# Nanobody variants against a DUF1659 protein

The target was a DUF1659 domain-containing protein from Acidaminococcaceae.

Target sequence: MAAVMNVLKRSLNVSIARGEDADGNPVSKTYTYSNVKPDAEPAKMLAAGKALGSLFDNEVTGFVVVERSSLTEE

Starting nanobody, numbered sequentially: EVQLVESGGGLVQPGRSLTLSCAASGFTVSNTLMGWYRQAPGKQRELVAAILDSMLLYADSVKGRFTISRDNAKNSIYLQMNSLRPEDTALYYCAAILTRGGSVVRYWGQGTQVTVSS

Computed backbone of the complex, before any changes:
Amino acid sequence: MAAVMNVLKRSLNVSIARGEDADGNPVSKTYTYSNVKPDAEPAKMLAAGKALGSLFDNEVTGFVVVERSSLTEE
Amino acid sequence: EVQLVESGGGLVQPGRSLTLSCAASGFTVSNTLMGWYRQAPGKQRELVAAILDSMLLYADSVKGRFTISRDNAKNSIYLQMNSLRPEDTALYYCAAILTRGGSVVRYWGQGTQVTVSS
């Protein structure tokens, strides 16, 4: 009996620099790109994230892939 | 030559809908990162929505109310704006991100005015 993980939704979060808070700590804002293909390779997701960063004048500070998956038995 | 021509702006009452259109020439929209920006009086231009392949992005202030879409046959993108609010009043710009001569270049249209007022 095997367990199966099924991707329900995948998003790519791109963080953009937004200056500093009152204590001098860097602040960023995260923008979410929905409808990322579940089988997208990491290198292609990173390239897309960098391309999507071009929508903004501020520096990209990071990328995070977020998945929601179900866990079921075969 | 790259050109972006926006249309569909106007004066509408709060709660109503508008559809903005952006006709592109000089490149194909199908594989191009494109977006809608807006600039309200006294404010900086801000990203509203973007599309790249199947991936969609919306600013938090418009999520659930605005929808970006693409029609490859008409070489155009659209912004469906529902449940419009006075704070949506702005000059709306279409933008395309292209690579030219090894550099990433952001192209702009002339903008179309949307005014939401009683």

All structures and outcomes were computed rather than measured, with each effect judged by comparing modelled interfaces.

## 1. I97V/V104F

With I97V/V104F in CDR3, the binder was predicted to bind more strongly than the starting design. V104 had only grazed target S54, whereas F104 lay against target helix residues K50, A51 and S54. The shorter V97 drew back from target S54 and L55. The ring's broader coverage may have outweighed that loss, though neither mutation was tested alone. This variant became the parent.

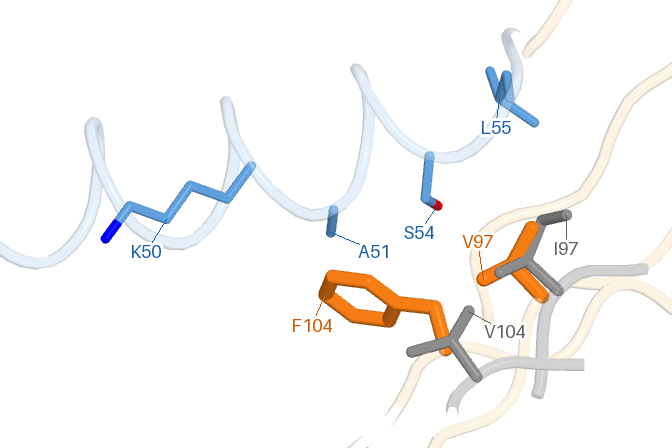
I97V/V104F, with old side chains in gray, new ones in orange, and target K50, A51, S54 and L55 in blue. In every panel, a dashed line is a polar contact in that particular model; some don't hold up in repeat predictions, and the text doesn't count them.

## 2. L33M/F104L

Logged L33M/F104L. Predicted affinity for the target: much worsened. In the parent, CDR1 residue L33 rested on target A51, L52 and L55, while F104 covered the same helix. The variant could not be placed reliably, so its contacts offered no explanation. The parent was kept.

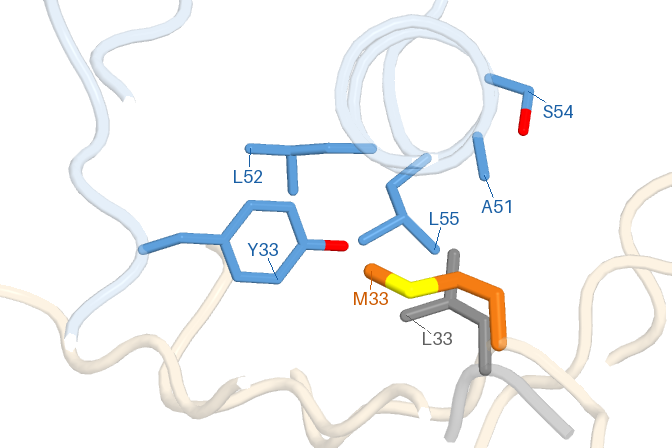
L33M beside target Y33, A51, L52 and L55.

## 3. V97T/F104M

V97T/F104M vs. the parent in predicted binding: advantage to the parent. T97, like valine, only skimmed the target helix. M104 retained target A51 but gave up K50 and S54, and binder R106 lost its salt bridge to target D57. A flexible chain may have covered the helix less well than a flat ring. Both mutations were dropped.

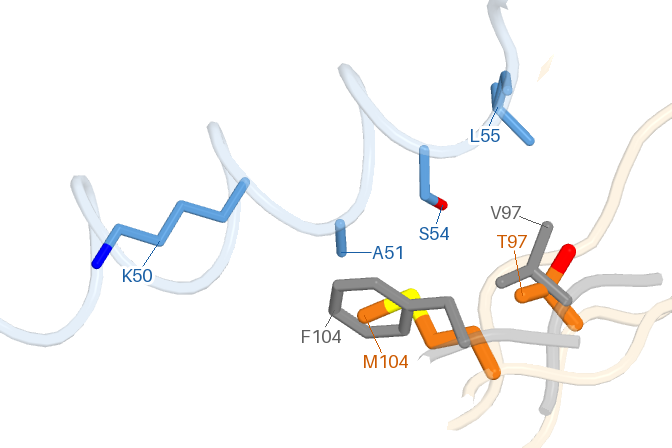
V97T/F104M beside target K50, A51, S54 and L55.

## 4. L33M/S54Q

L33M/S54Q was expected to leave the binder holding the target far less tightly. M33 kept leucine's helix contacts and added target Y33. In CDR2, however, Q54 lost serine's hydrogen bond to the target N35 backbone, and binder L56 lost one to target S34. The extra packing apparently could not make up for a loosened CDR2. The parent stayed.

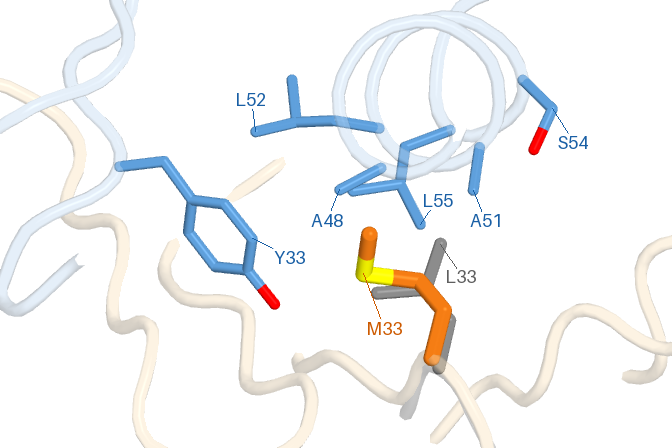
L33M among target Y33, A48, A51, L52 and L55.

## 5. S54I/L57V

With S54I/L57V, the binder was predicted to bind much less strongly. I54 touched target N35 but had no hydroxyl to bond with its backbone. V57 kept target Y31 and no longer reached Y33. Either change could have weakened the hold of CDR2 along the target strand, and neither was kept.

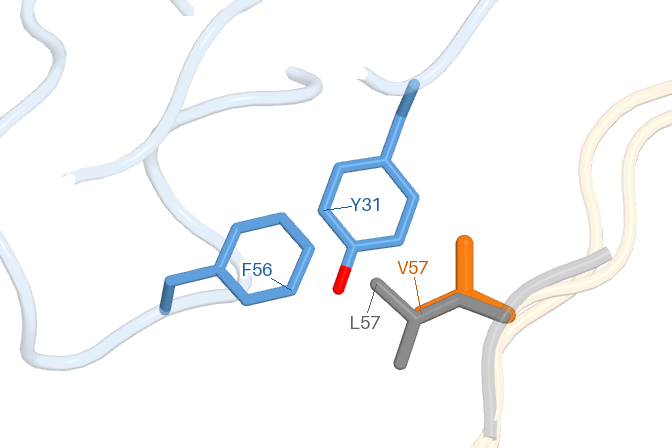
L57V near target Y31 and F56, with the old binder laid onto the new pose.

## 6. L57I/F104Y

Logged L57I/F104Y. Computed affinity: worsened. I57 still met target Y31 and Y33, but neighbouring binder L56 lost a hydrogen bond to target S34. Y104 kept target A51 and S54 while losing K50. Branching near the backbone at 57, or the added hydroxyl at 104, may have disturbed the fit. The parent was retained.

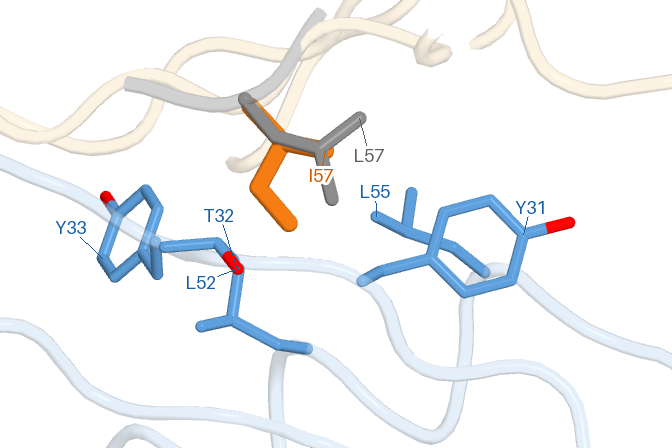
L57I beside target Y31, T32 and Y33.

## 7. A50S/V97Q

A50S/V97Q vs. the parent in modelled binding: advantage to the parent. S50 gained a hydrogen bond to target Y33, and Q97 bonded to target S54 and the A51 backbone. Meanwhile, target L55 lost its backbone bond with binder Y37 and its packing with binder L47, and the salt bridge from binder R106 to target D57 disappeared. The new polar bonds seemed to cost more useful contacts, and the variant was set aside.

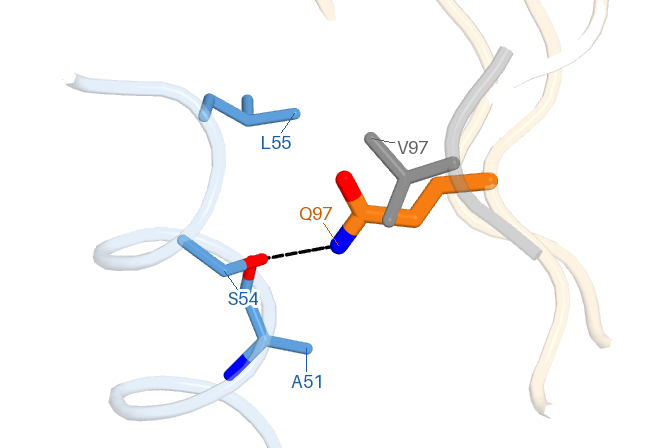
V97Q beside target A51, S54 and L55.

## 8. L33K/L57I

L33K/L57I was expected to leave binding far weaker. K33 retained only target A51, giving up L52 and L55, while I57 traded target Y33 for L52. Binder S54 also lost its bond to target N35. A long, charged side chain plausibly suited this nonpolar helix face poorly, although L57I may have contributed. Neither mutation was carried forward.

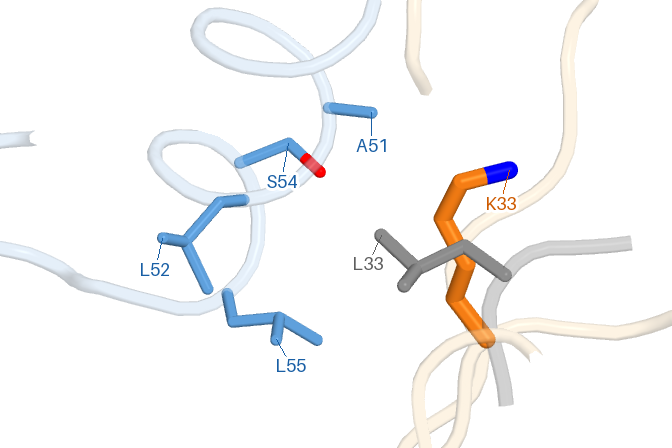
L33K beside target A51, L52, S54 and L55.

## 9. M55I/L56S

With M55I/L56S in CDR2, the binder was predicted to bind less strongly. I55 kept target Y33 but exchanged V36 and A48 for the more polar S34 and N35. S56 lost the backbone pairing with target S34, and binder S54 lost its bond to target N35. The side chains here may have helped position the backbone for pairing. The parent stood.

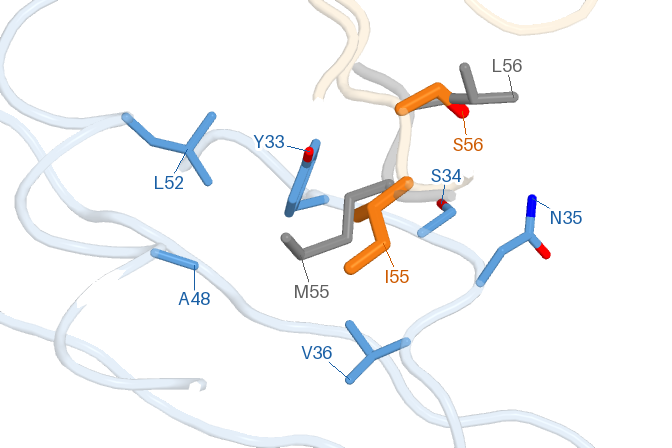
M55I/L56S near target Y33, S34, N35, V36 and A48.

## 10. I51S/L57M

Logged I51S/L57M. Predicted affinity: improved. M57 kept target Y31 and Y33 and added T32, suggesting that a long, unbranched, nonpolar chain lay well along the strand. Binder position 51 made no consistent target contact before or after, so contacts could not reveal its share. This variant became the parent.

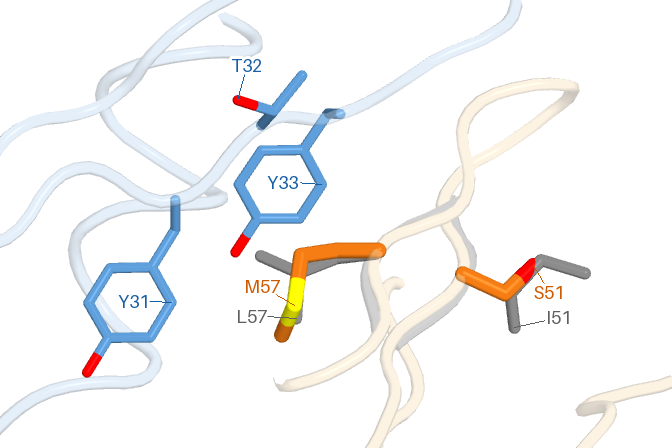
I51S/L57M with target Y31, T32 and Y33.

## 11. L33Y/L56N

L33Y/L56N vs. the parent in predicted binding: a large advantage to the parent. Previously, L33 had met the target helix and L56 had paired with target S34. No dependable arrangement emerged for the variant, so crowding by the tyrosine remained a guess. Both mutations were discarded.

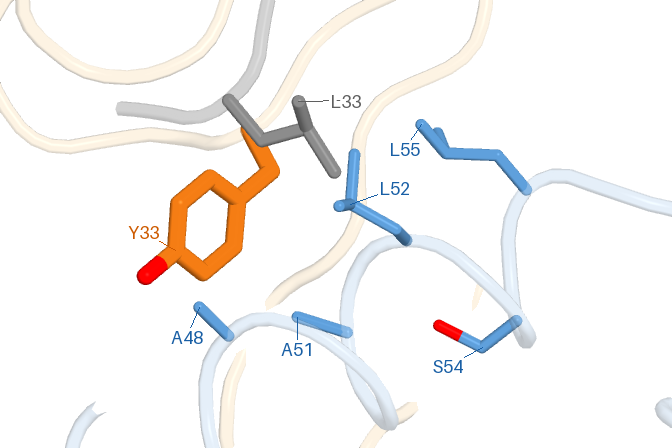
L33Y near target A48, A51, L52 and L55.

## 12. L33F/M57S

L33F/M57S was expected to leave the binder far less tightly bound. It enlarged the side chain facing target A51, L52 and L55 and shortened the one spanning target Y31 to Y33. Either might have hurt, but the modelled complex was too uncertain to tell. The parent was kept.

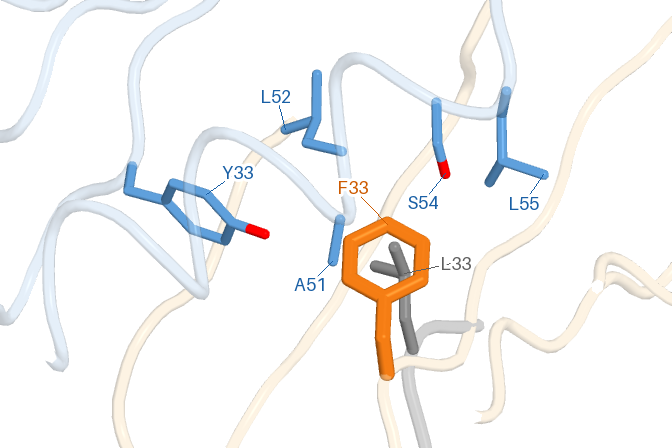
L33F near target Y33, A51, L52 and L55.

## 13. L33A/M34V

With L33A/M34V in CDR1, the binder was predicted to bind more strongly. A33 kept only target A51, and V34 brushed target L55, where methionine had made no lasting contact. Binder V97 now settled against target S54 and L55. Less bulk in CDR1 may have let the helix sit closer to CDR3, though the two mutations were not separated. This variant became the parent.

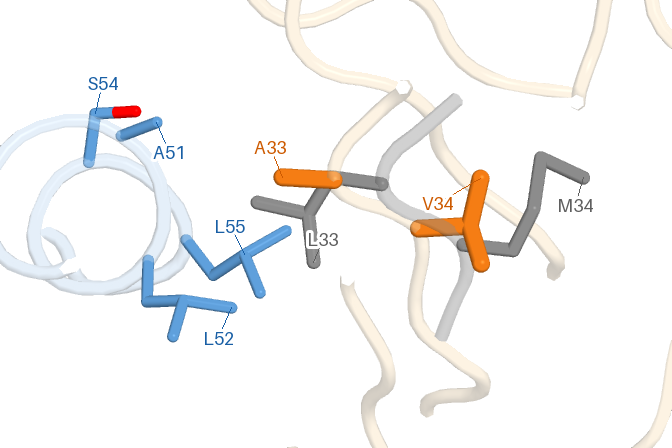
L33A/M34V with target A51, L52, S54 and L55.

## 14. M55E/F104V

Logged M55E/F104V. Computed affinity: sharply worsened. M55 had nestled among target Y33, V36 and L52, a poor setting for a charge, and valine lacked the ring that had covered the helix. Both explanations were inferences, since the variant had no trustworthy placement. The parent stayed.

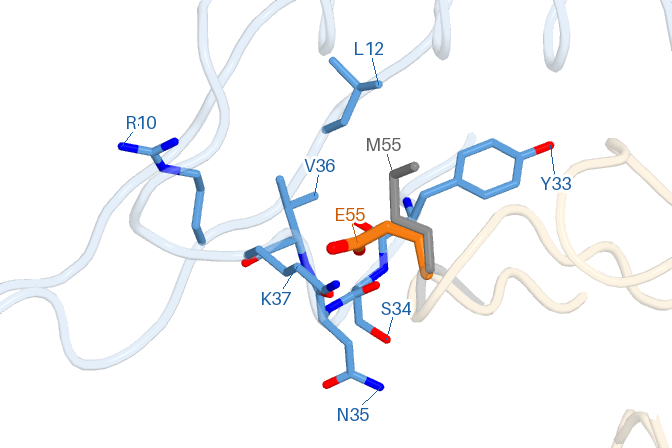
M55E near target L12, Y33 and V36, with the variant laid onto the parent's pose.

## 15. A33K/S51R

A33K/S51R vs. the parent in modelled binding: the parent led by a wide margin. A33 had touched target A51, and S51 had grazed target L52. Two long, positive side chains may have been hard to accommodate there, but the variant's position was unresolved. Neither was kept.

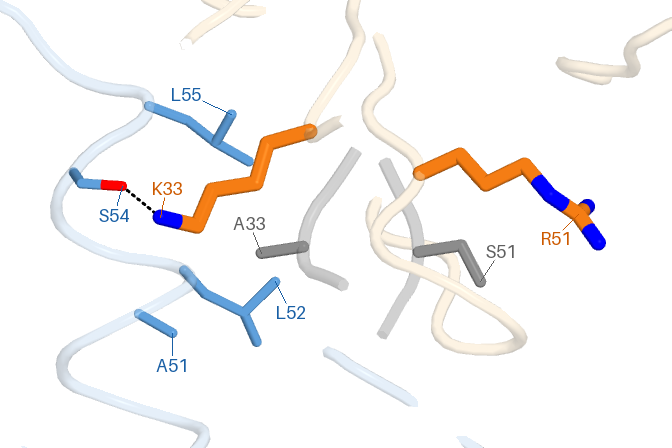
A33K/S51R with target A51, L52, S54 and L55.

## 16. L56Q/M57Q

L56Q/M57Q was expected to leave binding much weaker. Q56 preserved the backbone bonds to target S34, and Q57 still met target Y31, T32 and Y33. Only the packing of binder L47 against target L55 was lost, so contacts hardly explained the size of the drop. Burying a polar amide against the tyrosines may have been costly. The parent was retained.

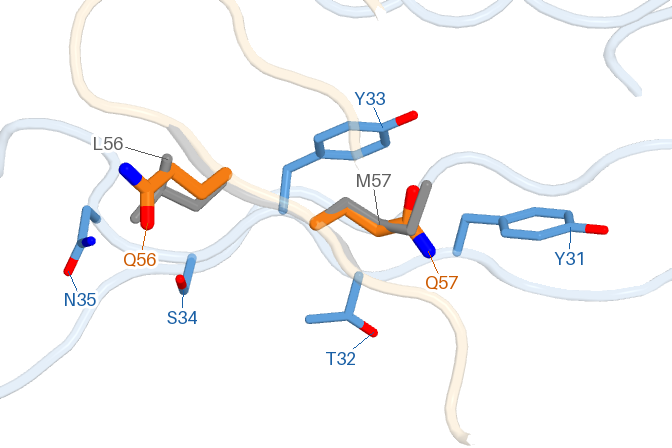
L56Q/M57Q along target Y31, T32, Y33 and S34.

## 17. A50S/L56M

With A50S/L56M, the binder was predicted to bind about as strongly as the parent. S50 replaced packing against target Y33 with a hydrogen bond, M56 preserved the backbone bonds to target S34, and binder M57 gained target F56. Methionine seemed an adequate substitute for leucine, unless opposing effects cancelled. The parent was unchanged.

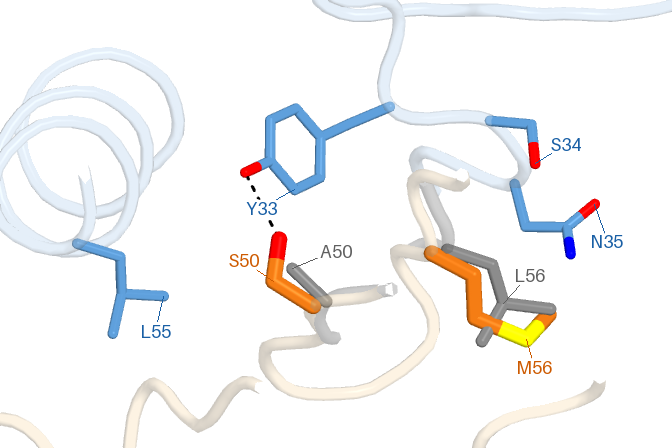
A50S/L56M with target Y33, S34, N35 and L55.

## 18. A33W/L56V

Logged A33W/L56V. Predicted affinity: much worsened. W33 reached target L52 and L55 as well as A51, but the binder shifted. V56 lost the pairing with target S34, binder A50 left target Y33, and binder L52 left target A48 and L52. The bulky ring may have levered CDR2 away, with valine possibly contributing. The variant was dropped.

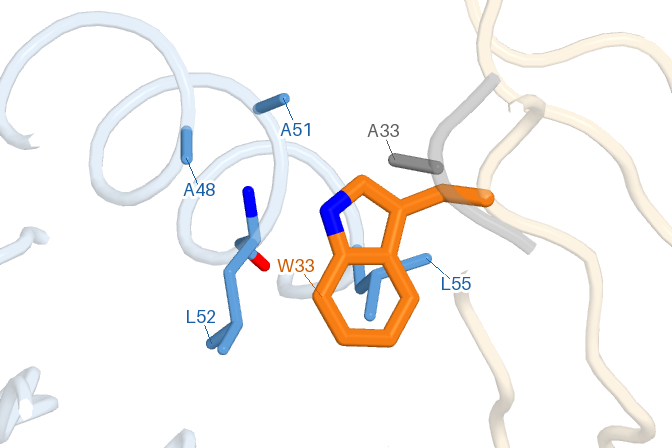
A33W beside target A48, A51, L52 and L55.

## Final design and target preferences

The best design came from variant 13 and carried L33A/M34V/I51S/L57M/I97V/V104F. Its predicted binding was far stronger than that of the starting design, with a confidently modelled interface.

Final sequence: EVQLVESGGGLVQPGRSLTLSCAASGFTVSNTAVGWYRQAPGKQRELVAASLDSMLMYADSVKGRFTISRDNAKNSIYLQMNSLRPEDTALYYCAAVLTRGGSFVRYWGQGTQVTVSS

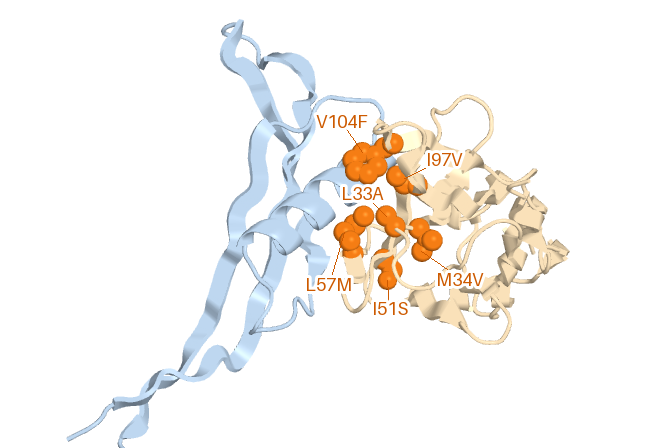
The whole final complex, with the target in pale blue, the binder in pale orange and the mutated side chains as orange spheres.

Because mutations came in pairs, preferences at single positions remained inferences. Against the target helix, the predictions favored a small binder residue at 33, valine at 97 and phenylalanine at 104. Binder Y37, L47 and R106 held the target's L55 to D57 segment through packing, backbone hydrogen bonds and a salt bridge.

Along the target strand, they favored serine at binder 54 to bond with target N35, and methionines at binder 55 and 57 around target Y33. Leucine or methionine at binder 56 suited the backbone pairing with target S34.

The predictions disfavored bulky or charged residues at binder 33, polar or beta-branched residues at 55 to 57, and any tested replacement of F104. Added contacts did not pay when they came at the expense of the CDR2 hydrogen bonds or the hold on target L55.